User: A leucine in one loop of a DUF3297 family protein from Hydrogenophaga sits among the side chains of a designed nanobody. How do the two proteins meet?

Target: MNDTTSPSRPPLPDHLSIDARSPHHVAAVFEHDIGIHFNGKERFDVVEYCISEGWVKVPSGKTLDRKGNPLLIKLKGQVEAFYK

Starting nanobody: EVQLVESGGGLVQPGGSLRLSCTTSTSVSSLLYTGWYRQAPGKQRELVASISSDGTTQYADSMKGRFTISRDNARNTVFLEMNNLTTEDTAVYYCNAKYLPRPLSLEQYWGQGTQVTVSS

A model of the two together, with the target as the first chain:
Amino acid sequence: MNDTTSPSRPPLPDHLSIDARSPHHVAAVFEHDIGIHFNGKERFDVVEYCISEGWVKVPSGKTLDRKGNPLLIKLKGQVEAFYK
Amino acid sequence: EVQLVESGGGLVQPGGSLRLSCTTSTSVSSLLYTGWYRQAPGKQRELVASISSDGTTQYADSMKGRFTISRDNARNTVFLEMNNLTTEDTAVYYCNAKYLPRPLSLEQYWGQGTQVTVSS
Repeated sequence: MNDTTSPSRPPLPDHLSIDARSPHHVAAVFEHDIGIHFNGKERFDVVEYCISEGWVKVPSGKTLDRKGNPLLIKLKGQVEAFYK
Repeated sequence: EVQLVESGGGLVQPGGSLRLSCTTSTSVSSLLYTGWYRQAPGKQRELVASISSDGTTQYADSMKGRFTISRDNARNTVFLEMNNLTTEDTAVYYCNAKYLPRPLSLEQYWGQGTQVTVSS
């Protein structure tokens, strides 16, 4: 009956992108720090994920595309997302 | 936030050389990419060269063999050595950094730009 506790964080979506133009961008979740485990290891370089399809997108770490944006690669595997 | 300060631009004759510097406010080796872009009047900004956190370098095809990107981690500085300059290299050159401090948080920073003018 004492309900002064407000949920402060929406559930993390199945598919999330940092690209604000993506239909998978959910602005409210970015008010919090997000962590990603990929195949049981924490990854810090994830820019997009999909849990149900089992992949993350990360910068290649080597090259940029023609426009100077990080070239992204898709890695398939087990994805877990969580708030820190 | 990352602050970038360019220097080293100027006027040079065709065939000449310049060295640009970009000093970063954070450890340059922790930046995912640091690099140089240029924009000539009436043109879109284009990549010139980049260096990744692990030291991998990349050059736009048109700069092949003439430009060298390097960094000095102790001074948090990235350099662009430009040789055999032509009038087509005239542009404002911008330092850029991309930083991924945590998942889902890619950040990008630009310097103010430094003018390079190649003219006889």

Expert: All structures and binding outcomes here are computed, not measured. Numbering is sequential along each chain, not an antibody scheme.

That leucine is the target's Leu64. Its loop, which includes Lys62, Gly68 and Pro70, meets binder residues such as Tyr33 in CDR1, Asp54 and Gln58 in CDR2, and Lys98 in CDR3. Further along CDR3, Leu104 rests in a hydrophobic patch around the target's Leu16, Ile18, Phe30 and Val47.

User: Does L100G/S105L make the association less stable?

Expert: Yes, predicted stability falls, so the starting sequence remains the working design. Binder Leu100 lies against the target's Asp45, Val47 and Pro59, while Ser105 grazes target Ile18. Glycine may cost packing and loosen CDR3, but the mutant has no reliable pose and neither substitution is isolated.

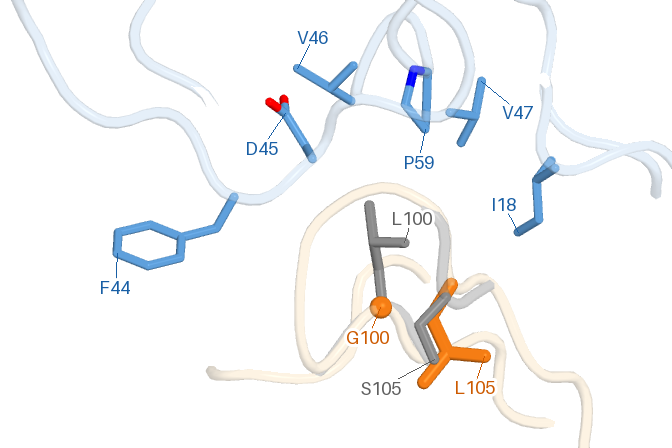
L100G/S105L near target Ile18, Asp45, Val47 and Pro59, with old side chains gray, new ones orange and target residues blue. Dashes in these pictures mark polar contacts in a single prediction; some don't hold up in repeat predictions, and the text doesn't count them.

User: Is Y33N/P103F a gain, a loss or neutral for binding?

Expert: A large predicted loss. Binder Tyr33 covers the target's Leu64 and Pro70 and hydrogen-bonds to its backbone at Gly61 and Thr63. Binder Pro103 rests on target Ile36 and Phe44. The new contacts are uncertain, but asparagine may be too small and polar, or phenylalanine too bulky.

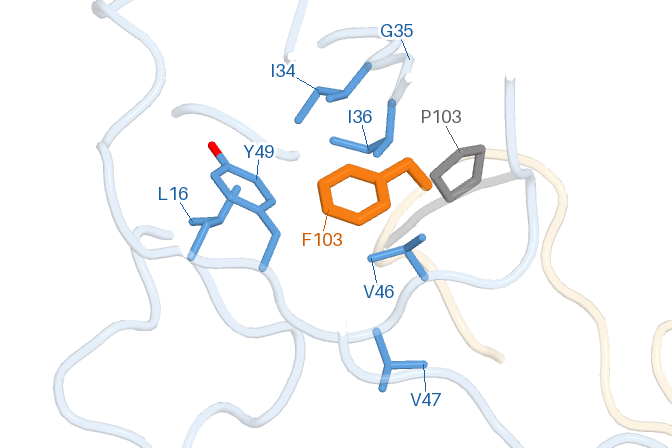
P103F with target Leu16, Ile34, Ile36 and Val46.

User: True or false: T56L changes binding very little.

Expert: True, as modelled, and it is not kept. Either side chain at this CDR2 position touches the target's Lys62, so leucine seems to add little. Binder Leu106 loses contact with target Pro70 at no evident cost.

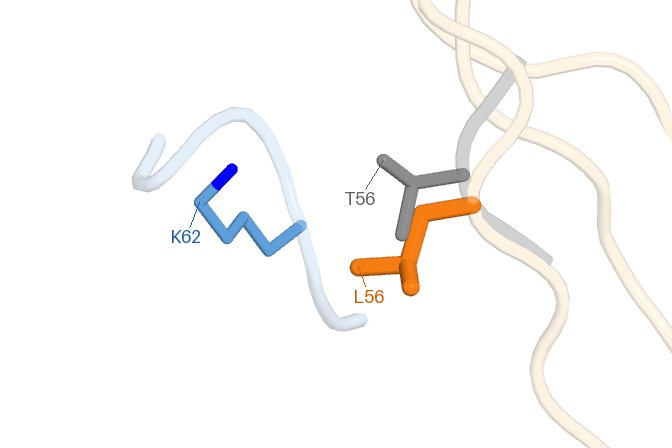
T56L beside target Lys62.

User: Where does P103Q belong: stronger binder, weaker binder or no change?

Expert: Weaker binder, by prediction. Glutamine replaces a compact ring against the target's Ile36 and Phe44, and no dependable pose emerges. A flexible, polar residue may suit those nonpolar neighbours poorly or hold the CDR3 bend less well.

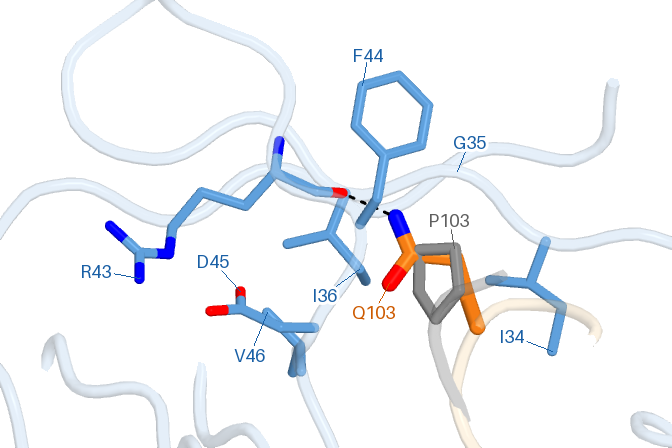
P103Q with target Ile34, Ile36, Phe44 and Val46.

User: Is Y33F predicted to bind more strongly?

Expert: Yes, it appears to, and it becomes the working design. Removing the hydroxyl sacrifices the hydrogen bonds to the target's Gly61 and Thr63, but the ring still lies along Gly61, Thr63, Leu64 and Pro70, and now Lys62. Binder Thr56 and Leu106 lose contact with target Lys62 and Pro70, respectively. The ring's fit apparently matters more here than the hydrogen bonds.

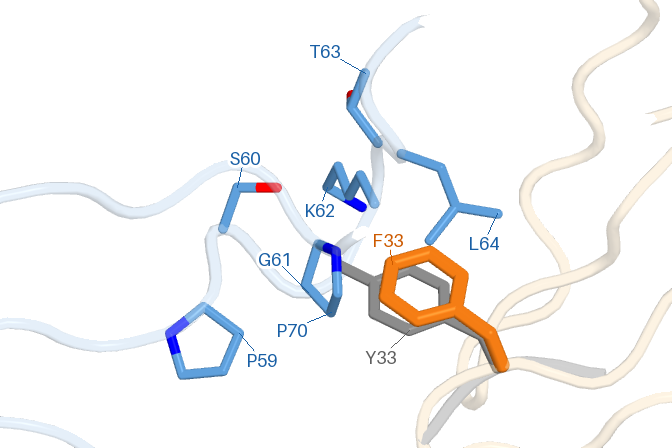
Y33F with target Pro59 through Leu64 and Pro70.

User: Does D54N/K98T destabilize the complex?

Expert: Yes, it is computed to be less stable than the working design. Neutral Asn54 gives up the salt bridge to the target's Lys62. Short Thr98 only skims the target's Leu64, Gly68 and Pro70, where lysine supplies packing and a hydrogen bond. Either loss could matter, and a new bond from binder Gln108 to the target's Gly68 backbone does not make up the difference.

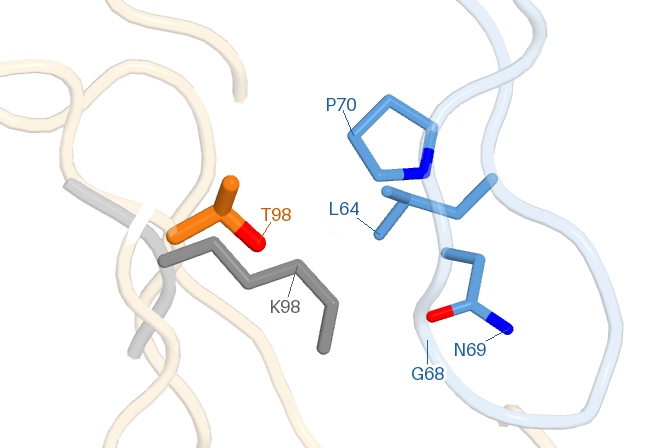
K98T with target Leu64, Gly68, Asn69 and Pro70.

User: How would you label F33E/L104Y: gain, loss or neutral?

Expert: A large loss in predicted binding, with no trustworthy pose. Glutamate puts a charge where binder Phe33 covers the target's Leu64 and Pro70. Tyrosine brings bulk and a hydroxyl to the hydrophobic patch occupied by binder Leu104. Either could be responsible.

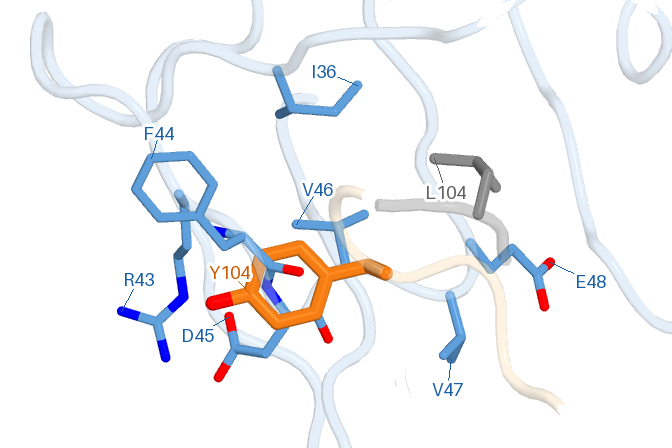
L104Y laid onto the earlier design's pose, with target Ile36, Phe44, Val46 and Val47.

User: True or false: L32I/F33L makes little difference.

Expert: False; predicted binding deteriorates sharply. In CDR1, Leu32 touches the target's Pro59 and Phe33 spreads across the adjoining target loop. The mutant cannot be placed reliably, but both replacements are hydrophobic, which suggests that shape matters too.

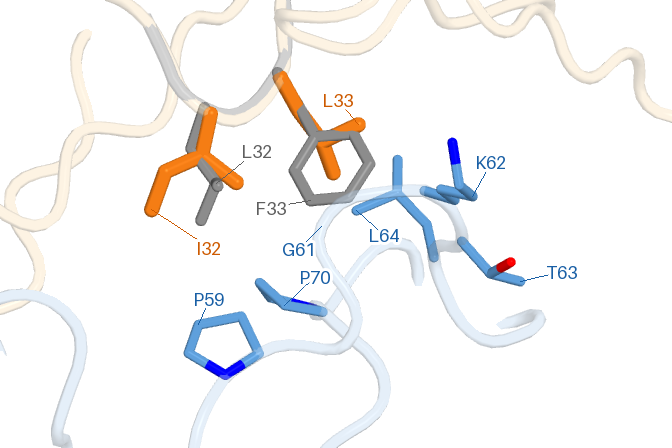
L32I/F33L laid onto the earlier design's pose, with target Pro59, Leu64 and Pro70.

User: Is P103I stronger, weaker or unchanged?

Expert: Weaker, in the prediction. Isoleucine keeps proline's contacts with the target's Ile36 and Phe44 and adds Ile34 and Val46. However, binder Leu100 leaves target Val47 and Pro59, and binder Leu104 leaves target Ile36. Together with P103Q, this suggests that proline shapes CDR3 so its neighbours can pack.

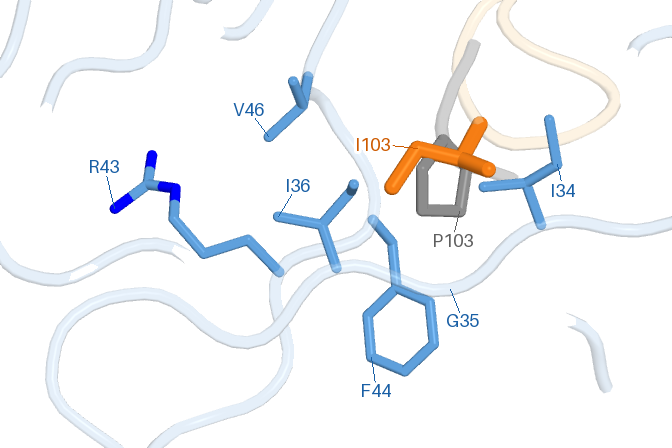
P103I with target Ile34, Ile36, Phe44 and Val46.

User: Is F33P/Q58I expected to bind more strongly?

Expert: No, it is expected to bind far more weakly. Proline removes the aromatic ring from the target's Leu64 loop, and isoleucine cannot reproduce binder Gln58's side-chain hydrogen bond to the backbone of target Leu64. The pose is uncertain, as is each substitution's share.

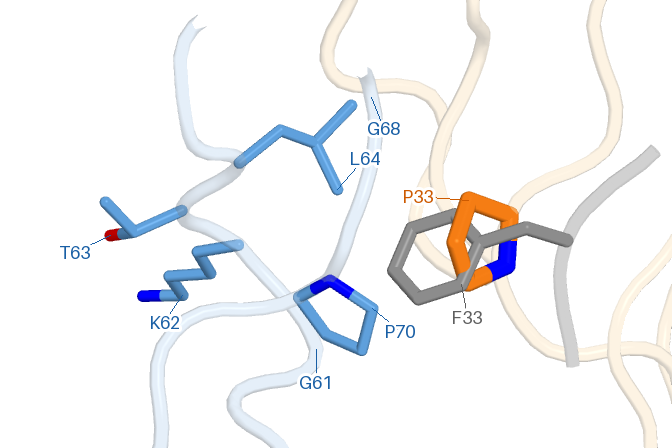
F33P with target Gly61 through Leu64, Gly68 and Pro70.

User: Does K98F/E107L make the association less stable?

Expert: No, the modelled association becomes more stable, and both substitutions join the working design. Phe98 loses lysine's hydrogen bond to the target's Gly68 but still meets Leu64 and Pro70, plausible partners for an uncharged ring. Binder Thr56 and Leu106 regain target Lys62 and Pro70. Neither glutamate nor leucine at binder position 107 makes a lasting contact, though an indirect contribution is possible.

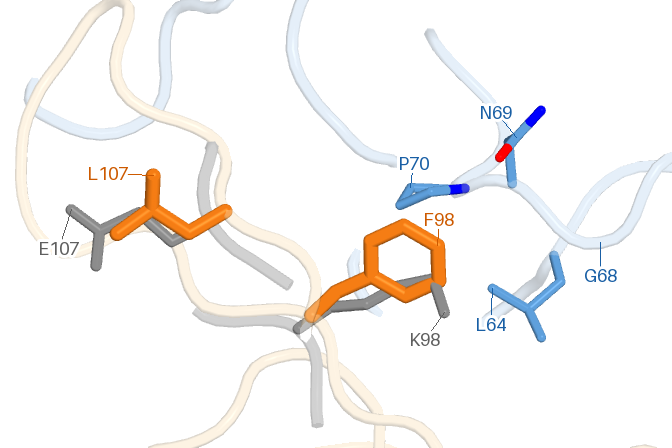
K98F/E107L with target Leu64, Gly68, Asn69 and Pro70.

User: Gain, loss or neutral for F33G/F98L?

Expert: A large computed loss. Gly33 has no persistent contact with the target, and Leu98 reaches the target's Pro70 but misses Leu64. Both original rings touch that leucine, so uncovering it is a plausible cause.

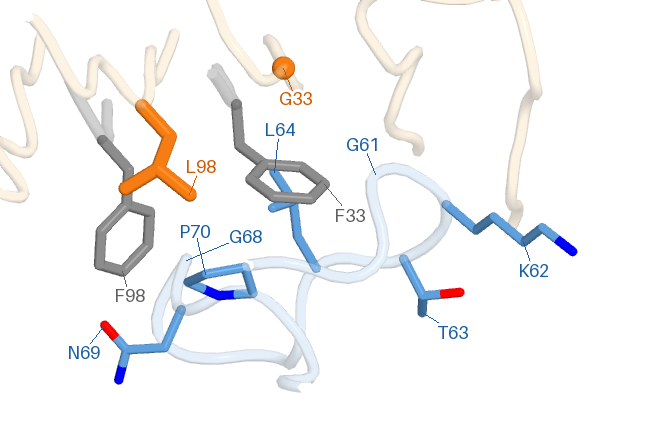
F33G/F98L with target Gly61 through Leu64 and Gly68 through Pro70.

User: True or false: S105L alone hardly changes binding.

Expert: True, according to the prediction, so serine stays. Leucine, like serine, merely brushes the target's Ile18. This points toward glycine as the problem in L100G/S105L, although the surrounding design has since changed.

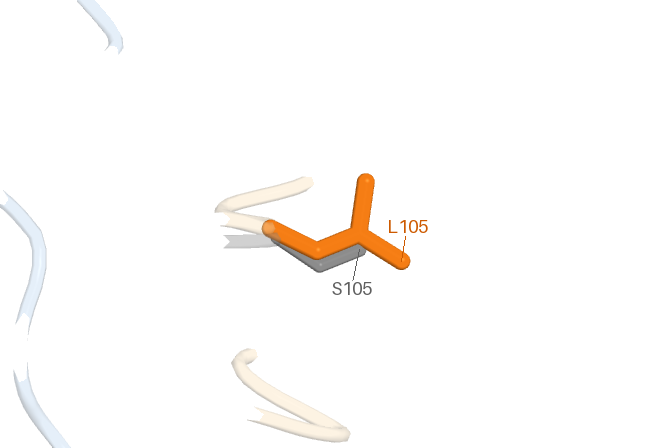
S105L, with no target residue close enough to be drawn.

User: Which bin takes F98P: stronger, weaker or no change?

Expert: Weaker, by a wide predicted margin, and without a credible pose. Proline removes the aromatic surface against the target's Leu64 and Pro70. It also lacks a backbone NH and may distort the base of CDR3.

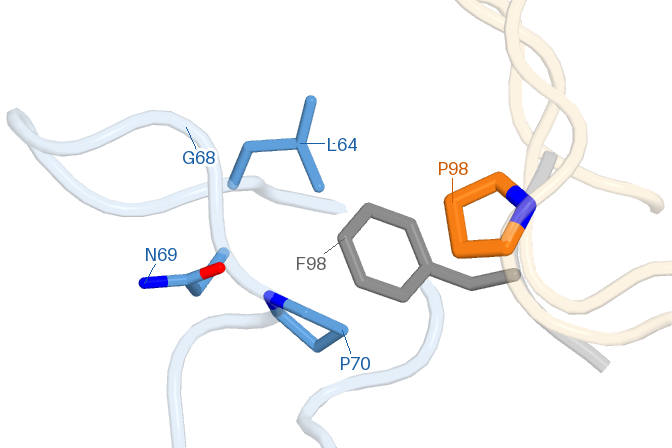
F98P laid onto the earlier design's pose, with target Leu64, Gly68, Asn69 and Pro70.

User: Is L32F/L104F predicted to bind more tightly?

Expert: No, predicted binding is much weaker. Phe32 adds the target's Ser60 to its Pro59 and Pro70 contacts. Phe104 keeps the backbone hydrogen bond to target Val46 and extends to Ser17, Glu48 and Tyr49. Meanwhile, binder Leu100 and Leu106 lose target Val47 and Ile18, respectively. The larger rings may displace neighbours, but the contacts do not explain so large a drop.

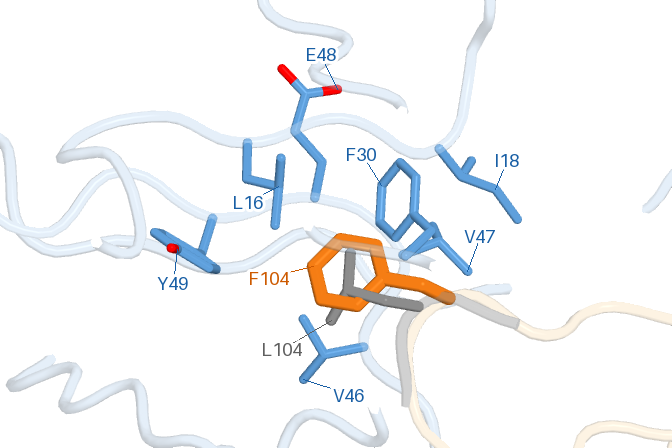
L104F with target Leu16, Ile18, Phe30, Val47 and Tyr49.

User: Does S29I/L100N leave the complex less stable?

Expert: No, computed stability rises, and the working design takes both substitutions. Binder position 29, in CDR1, has no consistent target contact before or after. Asn100 keeps the target's Asp45 but gives up Val47 and Pro59, and binder Arg102 loses its salt bridge to target Asp33. A polar residue may sit more comfortably beside aspartate, but the contacts leave this gain unexplained and neither substitution can take sole credit.

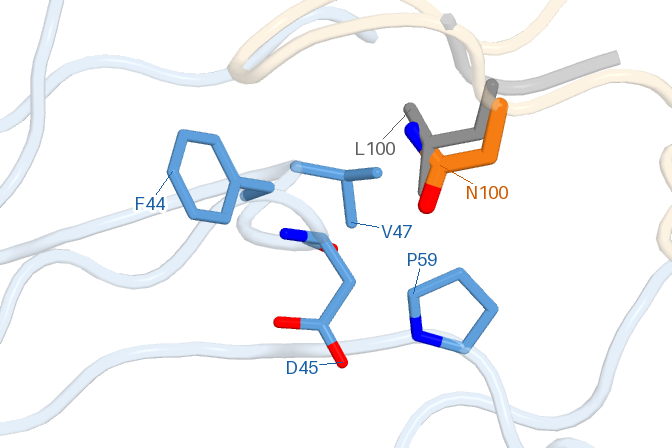
L100N with target Phe44, Asp45, Val47 and Pro59.

User: Does Q58A/F98Y count as a gain, a loss or neutral?

Expert: A large loss, as predicted. Ala58 forfeits glutamine's packing and hydrogen bond with the target's Leu64. Tyr98 still covers target Leu64 and Pro70 and adds hydrogen bonds to Asn69 and the Gly68 backbone. Losing glutamine is a plausible cause, but taking the new hydroxyl out of water could also carry a cost.

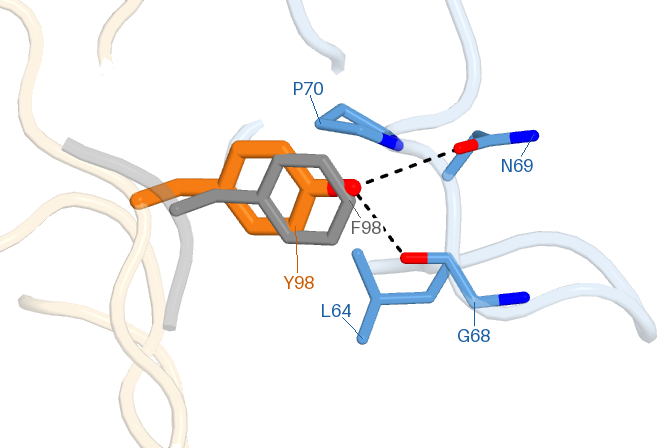
F98Y with target Leu64, Gly68, Asn69 and Pro70.

User: True or false: F98L/L104K leaves binding much the same.

Expert: False; modelled binding deteriorates greatly, and the mutant's placement is unclear. Leucine offers less surface than phenylalanine to the target's Leu64 and Pro70. Lysine would bring a charge among the target's Leu16, Ile18, Phe30, Ile34, Ile36 and Val47, where binder Leu104 sits. Both could contribute.

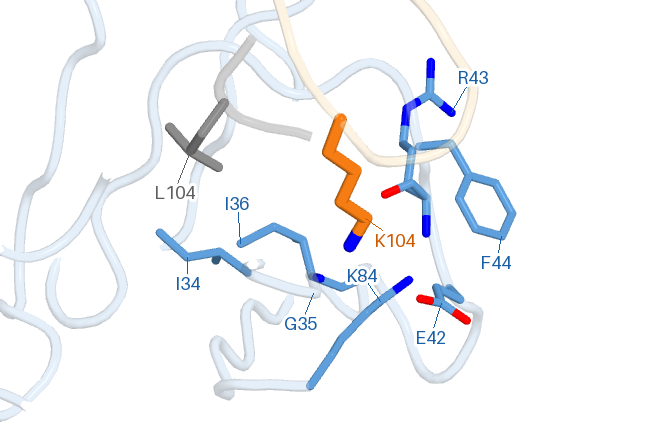
L104K laid onto the earlier design's pose, with target Ile34, Ile36, Arg43 and Phe44.

User: Which design is best overall?

Expert: The one carrying S29I/Y33F/K98F/L100N/E107L. It is predicted to bind far better than the start, with a confidently modelled interface.

Final nanobody: EVQLVESGGGLVQPGGSLRLSCTTSTSVISLLFTGWYRQAPGKQRELVASISSDGTTQYADSMKGRFTISRDNARNTVFLEMNNLTTEDTAVYYCNAFYNPRPLSLLQYWGQGTQVTVSS

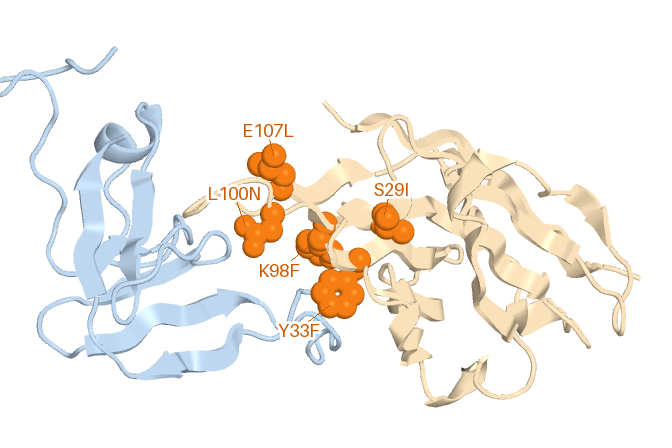
The whole final complex, with the target pale blue, the binder pale orange and side chains that differ from the start as orange spheres.

User: What does this target want from a binder?

Expert: The predictions favor well-fitted nonpolar side chains in two places. Over the target's Leu64 and Pro70, they favor phenylalanine at binder positions 33 and 98. Position 33 has the cleaner evidence, since Phe98 arrives together with Leu107. Around these rings, the best design retains Gln58, bonded to the target's Leu64 backbone, and Asp54, paired with the target's Lys62.

At the target's hydrophobic patch, they favor Leu104, with its backbone bonded to target Val46, and Pro103 beside it against target Phe44. Binder position 100 accepts asparagine, at least alongside Ile29, while leucine at 56 or 105 brings no clear benefit.

They disfavor replacing Pro103 or putting proline at 98. Mutants that remove the aromatic ring at 33, or put a larger or charged residue at 104, also fare poorly, though each carries a second substitution. Extra contacts and hydrogen bonds do not by themselves mean stronger predicted binding.